Side-chain substitutions at a minibinder interface

The target is a bacterial dinitrogenase iron-molybdenum cofactor biosynthesis domain-containing protein, or possibly one domain of it.

Target sequence: MKIAVTAREQDLNSVIDPRFGRCFYFILVDLKTNETEIIDNMGEDVSGGAGIQAAQKLVKKDVEAVITGNVGPNAMEILQAAGIKVYQAVDSNVKENITKFQAGELNLITTPNANKKAGLKSWWK

Its site has a nonpolar helical surface made of Ile52, Val59, Ile78, Ala81 and Ala82, bordered by the polar Gln56, Lys60, Asn74 and Glu77. Target loops supply Asp62, Leu120, Trp123 and Trp124.

The starting design is a 76-residue minibinder: SAEESEEFIAFFNAMMLALSLLLENGKKVSVEEVKAWAGRLRKLAKHYVPSEEIRAEVERRLQEMIRKVEEAAANQ

The binder's first helix lays Phe11, Ala14, Met15, Leu17, Ala18, Leu21 and Leu22 against the target helices, while its second helix meets the target tryptophans. All structures and binding outcomes here are computed predictions, untested by experiment. Each variant is built on the incumbent, the best design so far, and compared with it.

1. As a result of Glu4→Leu and Ala18→Phe, predicted affinity decreases. In the incumbent, binder Glu4 only grazes target Trp123, while binder Ala18 rests against target Val59 and Ala82. The variant cannot be placed reliably on the target. A phenyl ring may be too large for a space occupied by a methyl group, though either substitution could be responsible.

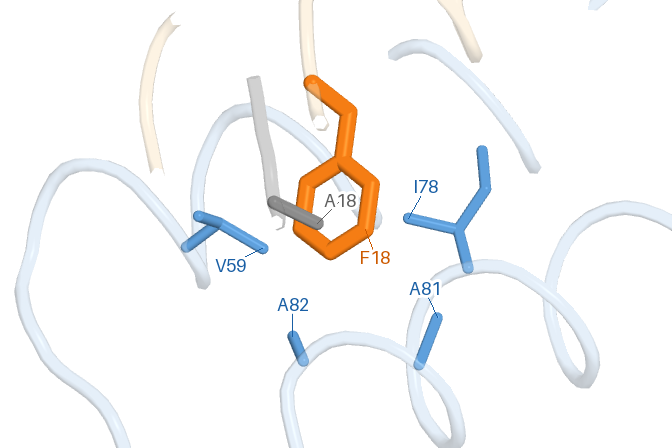
Ala18→Phe, with the old side chain in gray, the new one in orange, and target Val59, Ile78, Ala81 and Ala82 in blue. Dashes in these pictures mark polar contacts in a single prediction; the description keeps to bonds found in a majority of the models.

2. For the Phe8→Met and Arg40→Val variant, modelled affinity relative to the incumbent falls. Binder Phe8 and Arg40 originally lie against target Trp123 and Trp124, respectively. No dependable complex emerges, but losing an aromatic ring and a long side chain plausibly leaves those broad indole rings less covered.

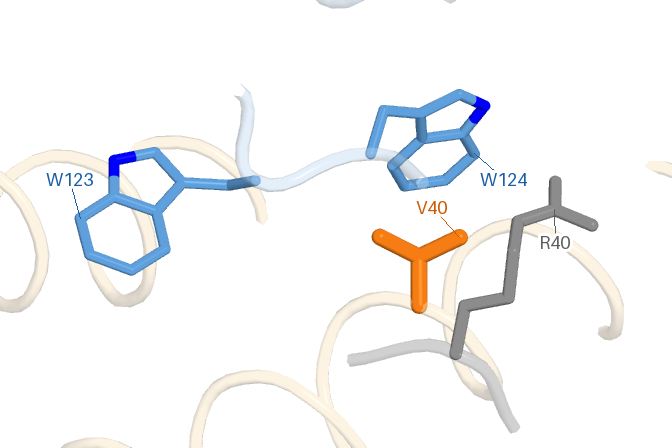
Arg40→Val beside target Trp123 and Trp124.

3. The binder is modified through Ala14→His and Tyr48→Glu, and its expected affinity falls. Binder Ala14 starts against target Ile78, and binder Tyr48 against target Trp123. Both substitutions bring polar groups to hydrophobic partners, a possible cost, although the new arrangement is uncertain.

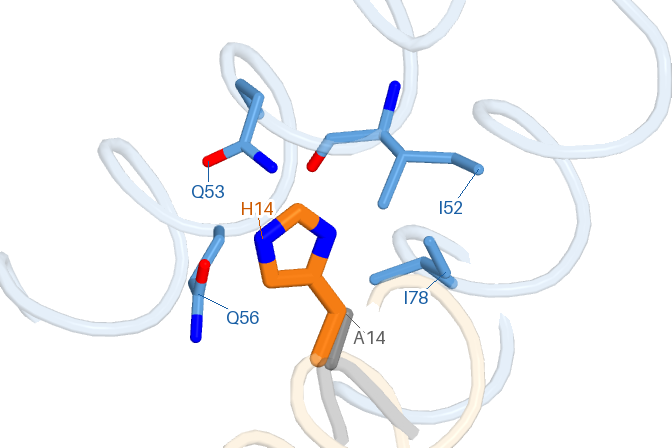
Ala14→His with target Ile52, Gln53, Gln56 and Ile78.

4. In terms of predicted binding, Glu4→Asp is a step backward. The side chain keeps its charge and shortens by one methylene, yet the binder no longer has a well-defined placement. The glutamate's marginal contact with target Trp123 does not explain this result.

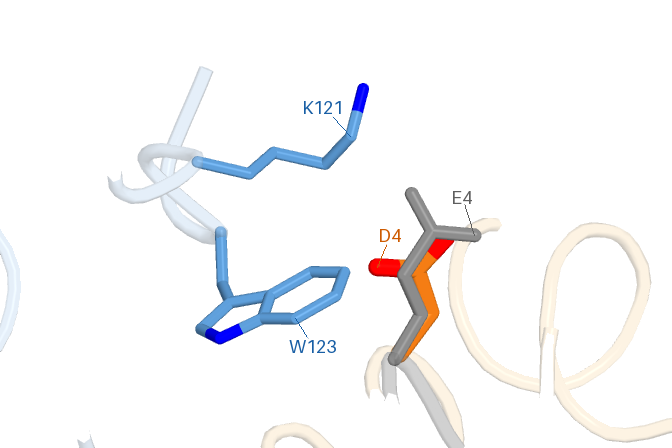
Glu4→Asp near target Lys121 and Trp123.

5. As a result of Glu3→Val, Glu4→Ala and Leu17→Met, computed affinity roughly holds. Binder Met17 keeps the leucine's contacts with target Gln56 and Lys60 and also reaches Val59. Binder Val3 and Ala4 make no lasting contact, so glutamate appears dispensable at these positions in this combination. The starting design remains the incumbent.

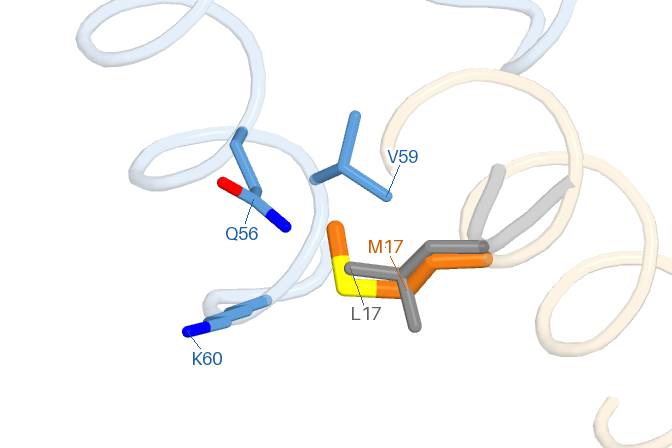
Leu17→Met with target Gln56, Val59 and Lys60.

6. For the Leu22→Gln variant, predicted affinity rises sharply. Binder Leu22 simply leans on target Ala82. Glutamine preserves that contact and adds a hydrogen bond to the backbone of target Ala81. Carbonyls near the end of a helix often lack a partner within it, so an amide that can donate to one probably accounts for the gain. This variant becomes the incumbent.

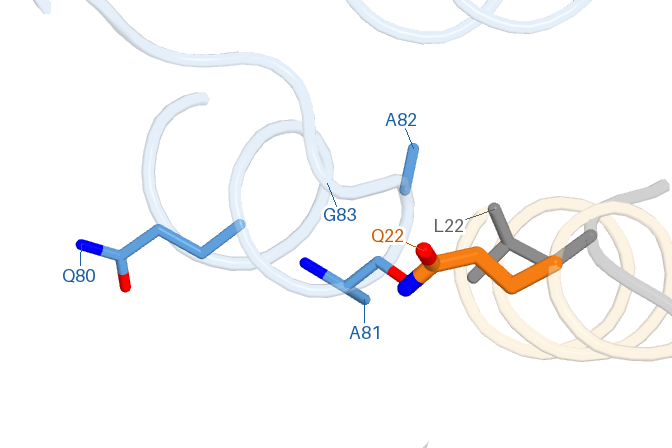
Leu22→Gln beside target Gln80, Ala81, Ala82 and Gly83.

7. Through Ala10→Ser, Phe11→Leu and Ala18→Thr the binder is altered, and its modelled affinity falls steeply. Binder Phe11 spans target Ile52, Asn74, Glu77 and Ile78; leucine gives up Ile52 and Glu77 while reaching target Leu120. Binder Thr18 adds a hydrogen bond to target Gln56, and position 10 stays peripheral. Loss of the broad ring may outweigh the new bond, but the effects are not separated.

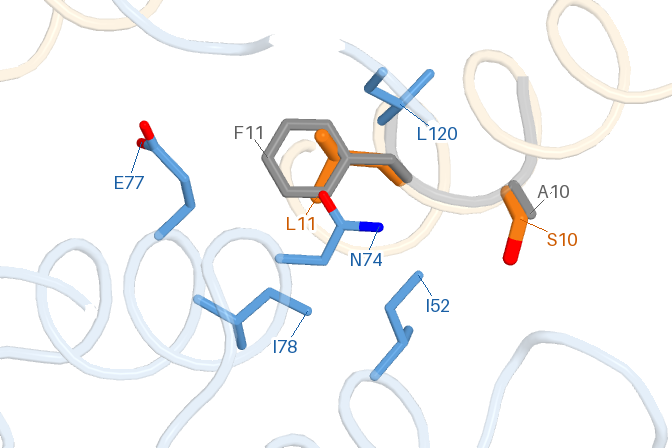
Phe11→Leu and Ala10→Ser with target Ile52, Asn74, Glu77, Ile78 and Leu120.

8. In terms of expected binding, Ala18→Thr with Ser20→Lys and Trp37→Leu is a setback. Binder Thr18 retains the alanine's neighbours, target Val59, Ala81 and Ala82, and position 20 stays out of the interface. Binder Trp37 hydrogen-bonds to target Glu77 and touches Ala81, whereas leucine here does neither. Binder Leu17 also slips off target Val59 and Lys60, perhaps because the branched threonine nudges the helix.

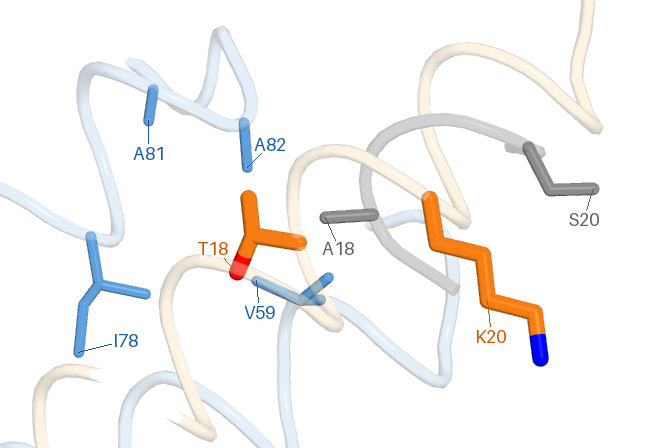
Ala18→Thr and Ser20→Lys with target Val59, Ile78, Ala81 and Ala82.

9. As a result of Phe11→Met, predicted affinity decreases greatly. Methionine still meets target Ile52, Asn74, Glu77 and Ile78, and even adds Trp124, although binder Glu7 loses target Ile52. The contacts alone hardly explain so large a drop. A flat, rigid ring presumably fills this space better than a flexible chain with similar neighbours.

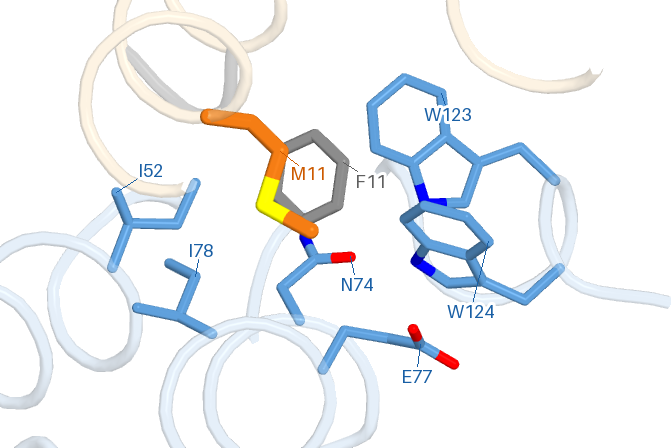
Phe11→Met among target Ile52, Asn74, Glu77, Ile78, Trp123 and Trp124.

10. For the Glu7→Asp, Ala14→Gln and Ala18→Thr variant, computed affinity falls far below the incumbent's. Beforehand, binder Glu7 touches target Gly49 and Ile52, binder Ala14 fits against target Gln56 and Ile78, and binder Ala18 against target Val59, Ala81 and Ala82. Afterwards no trustworthy arrangement is found. Enlarging both alanines may hold the helix away from the surface.

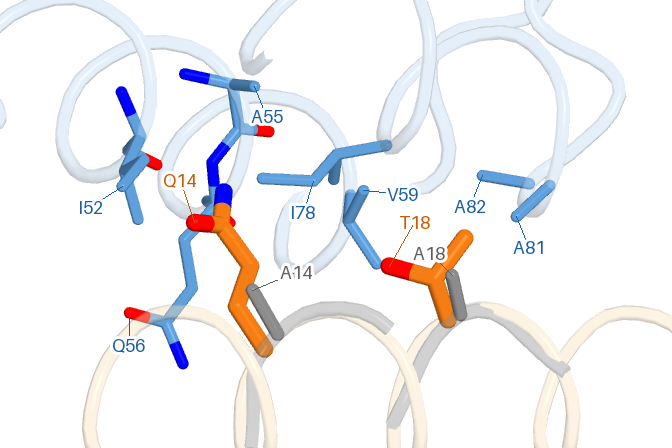
Ala18→Thr and Ala14→Gln facing target Ile52, Gln56, Val59, Ile78, Ala81 and Ala82.

11. The binder is changed through Leu17→Gln, Leu19→Phe and Leu21→Pro, and its predicted affinity falls. Binder Gln17 trades contact with target Val59 for a hydrogen bond to Gln56, and binder Phe19 engages target Ala81 more fully. Binder positions 21 and 18 both lose target Val59. Proline lacks the backbone NH that a helix needs, so local distortion is a likely contributor.

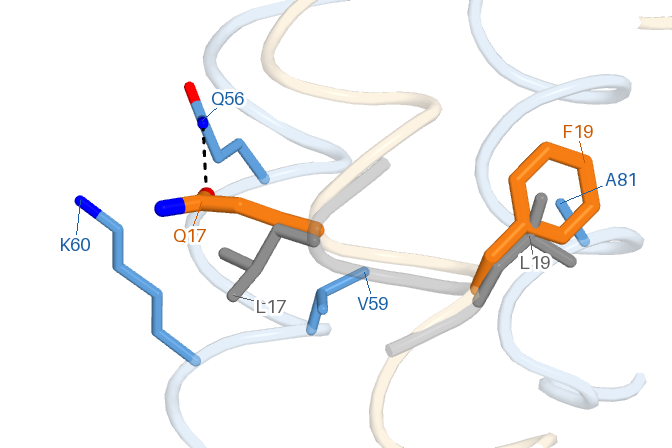
Leu17→Gln and Leu19→Phe with target Gln56, Val59, Lys60 and Ala81.

12. In terms of modelled binding, Phe11→Asn is a large step backward. The ring that covers target Ile52 and Ile78 gives way to a small polar amide, and no convincing complex remains. Together with the methionine result, this suggests that binder position 11 needs a broad hydrophobic face.

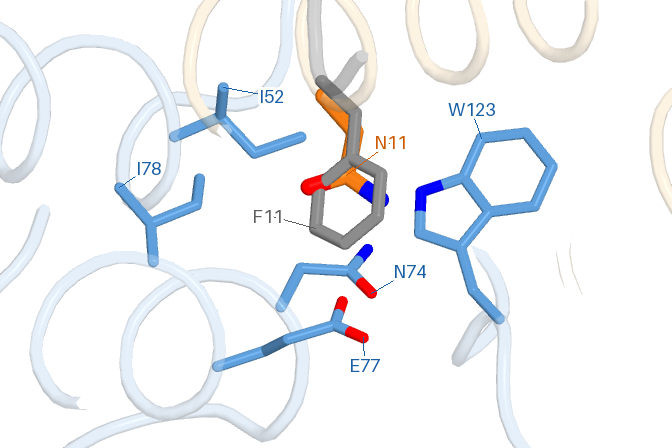
Phe11→Asn among target Ile52, Asn74, Glu77, Ile78 and Trp123.

13. As a result of Ala18→Glu and Arg40→Pro, expected affinity decreases sharply. Binder Arg40 forms a salt bridge with target Glu77 in the incumbent; proline cannot, and may also bend the second helix. Binder Glu18 would push a charge toward nonpolar target Val59, Ala81 and Ala82. With the bound geometry unresolved, either explanation is possible.

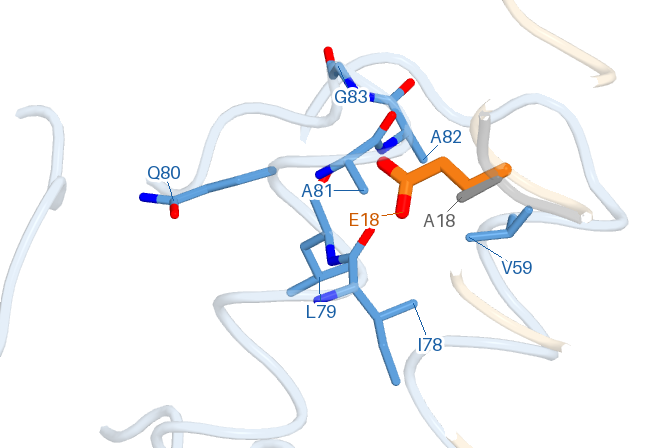
Ala18→Glu facing target Val59, Ile78, Ala81 and Ala82.

14. For the Glu7→Asp and Phe11→Met variant, predicted affinity relative to the incumbent falls. Binder position 7 moves from target Gly49 and Ile52 to Gly48. Binder Met11 keeps the ring's partners, while binder Leu17 loses target Val59 and Lys60. The drop is milder than with Phe11→Met alone, so aspartate may partly compensate in this setting.

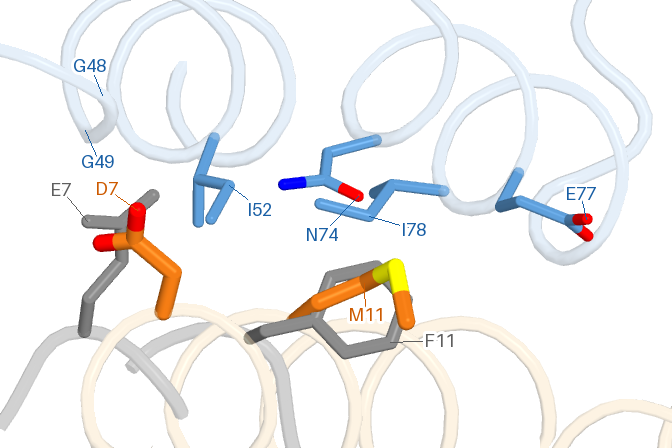
Phe11→Met and Glu7→Asp with target Gly48, Gly49, Ile52, Asn74, Glu77 and Ile78.

15. Through Ala14→Arg, Ala18→Glu and Gln22→Ser the binder is modified, and its computed affinity falls heavily. Long charged chains replace the methyl groups facing target Ile78 and Val59, and serine is probably too short to reach the backbone of target Ala81. The variant has no reliable placement, and any of these changes could contribute.

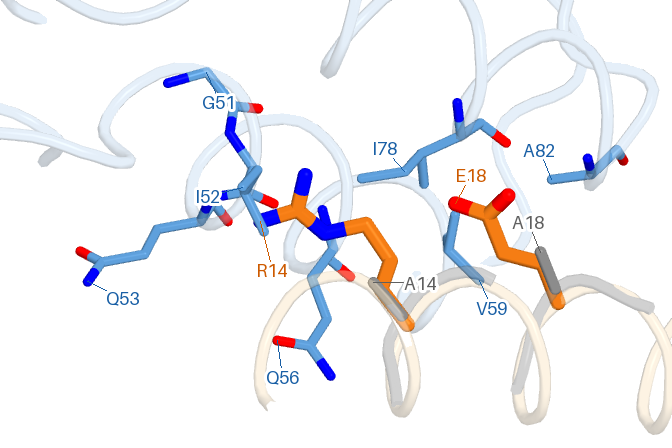
Ala14→Arg and Ala18→Glu with target Ile52, Gln56, Val59, Ile78 and Ala82.

16. In terms of predicted binding, Asn25→Arg with Leu44→Met is an improvement. Binder Asn25 only brushes target Asp62, whereas arginine forms a salt bridge with it and hydrogen-bonds to the backbone of target Val59. Binder Leu44 has no persistent partner, but methionine reaches target Leu120 and Trp123. Binder Lys27 also pairs with target Asp62. Greater reach seems useful at both positions, though neither can be credited alone. Both substitutions pass into the new incumbent.

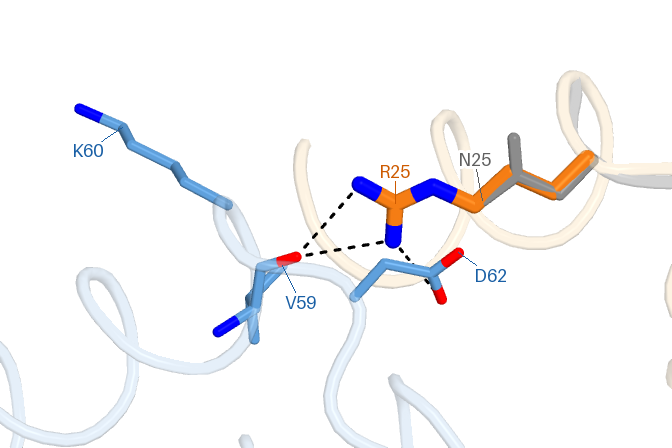
Asn25→Arg beside target Val59, Lys60 and Asp62.

17. As a result of Glu7→Met and Gln22→Trp, modelled affinity decreases steeply. Binder Glu7 hydrogen-bonds to target Asn74 in this incumbent; methionine offers only packing, against target Gly48, Leu120 and Trp123. Binder Trp22 lies on target Ala82 and Gly83 without the backbone bond to Ala81. Added nonpolar bulk apparently fails to make up for the polar interactions.

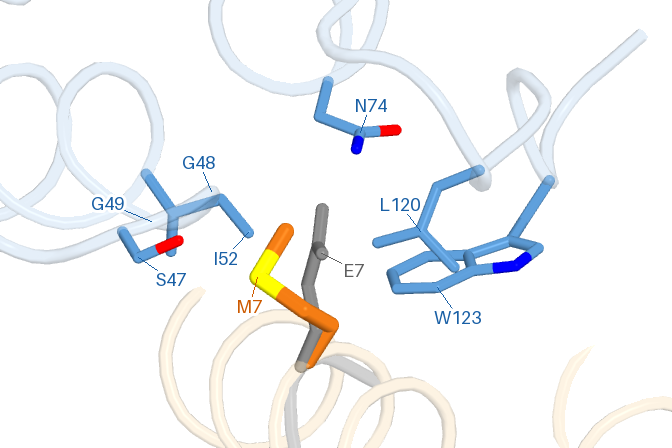
Glu7→Met with target Gly48, Ile52, Asn74, Leu120 and Trp123.

18. For the Met15→Ile, Leu17→Glu and Trp37→Leu variant, expected affinity rises. Binder Ile15 keeps contact with target Glu77, Ile78 and Ala81 using a less flexible side chain. Binder Glu17 exchanges packing against target Gln56 and Lys60 for a hydrogen bond to Gln56. Binder Leu37 touches target Glu77 without the tryptophan's hydrogen bond, and binder Arg40 regains its salt bridge there. The new polar pairings may drive the gain, but Trp37→Leu also occurs in the unfavorable variant 8, so its own effect is unclear. All three substitutions are carried forward.

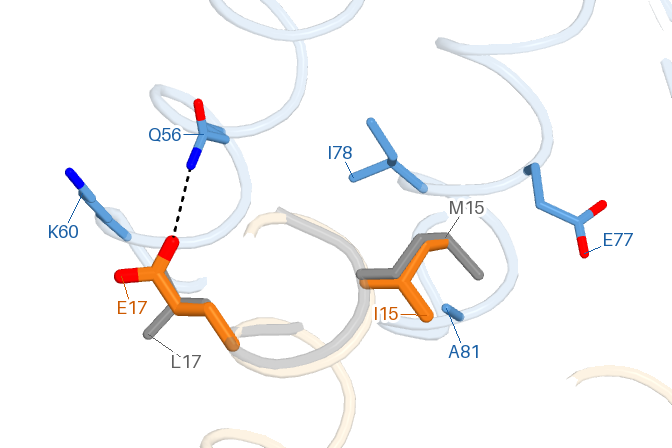
Met15→Ile and Leu17→Glu with target Gln56, Lys60, Glu77, Ile78 and Ala81.

19. The binder is altered through Phe8→Lys, Glu17→Arg and Ala18→Leu, and its predicted affinity falls sharply. Binder position 8 is marginal before and after, while binder Arg17 loses the hydrogen bond to target Gln56. Binder Leu18 keeps the alanine's neighbours, but binder Leu19 and Gln22 lose their hold on target Ala81. The larger side chain may wedge this end of the helix outward. The incumbent stands.

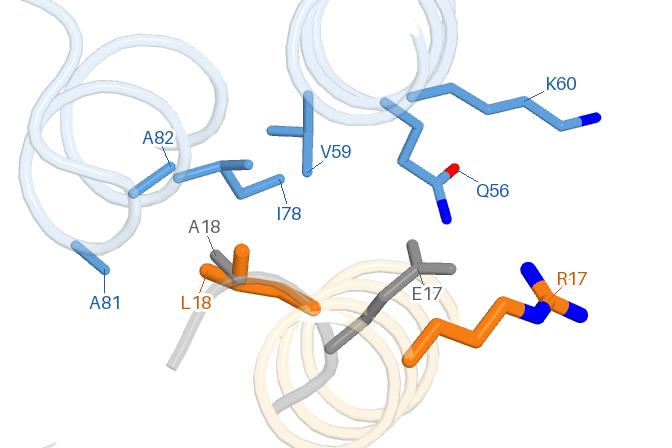
Ala18→Leu and Glu17→Arg with target Gln56, Val59, Lys60, Ile78, Ala81 and Ala82.

The best design overall is variant 18, predicted to bind far better than the start and with a confidently modelled interface. It carries Met15→Ile, Leu17→Glu, Leu22→Gln, Asn25→Arg, Trp37→Leu and Leu44→Met.

Final sequence: SAEESEEFIAFFNAIMEALSLQLERGKKVSVEEVKALAGRLRKMAKHYVPSEEIRAEVERRLQEMIRKVEEAAANQ

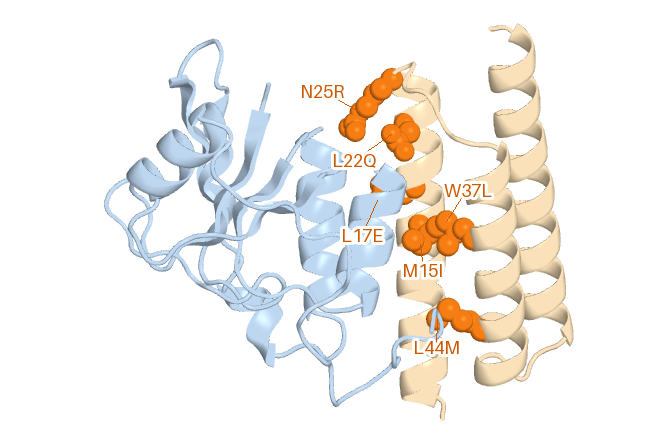
The whole final complex, with the target in pale blue, the binder in pale orange and side chains that differ from the start as orange spheres.

The predictions favor a binder whose first helix presents a close-fitting nonpolar centre. Binder position 11 prefers the phenylalanine ring over target Ile52 and Ile78, and isoleucine at binder position 15 suits target Ile78 and Ala81. Alanine appears best at binder positions 14 and 18: every variant that enlarges either fares worse, although always alongside other substitutions.

Around that centre, the predictions favor side chains long enough to reach specific partners. The clearest case is binder Gln22, bonded to the backbone of target Ala81. Combined substitutions support binder Arg25 at target Asp62, binder Glu17 at target Gln56, and the hydrophobic binder Met44 at target Leu120 and Trp123. Binder Lys27 and Arg40 add salt bridges to target Asp62 and Glu77, respectively. The changes to avoid, on this computed evidence, are replacing the ring at binder position 11 with a smaller or more flexible chain, adding bulk or charge at 14 and 18, giving up the hydrogen bond at 22, and placing proline in either interface helix.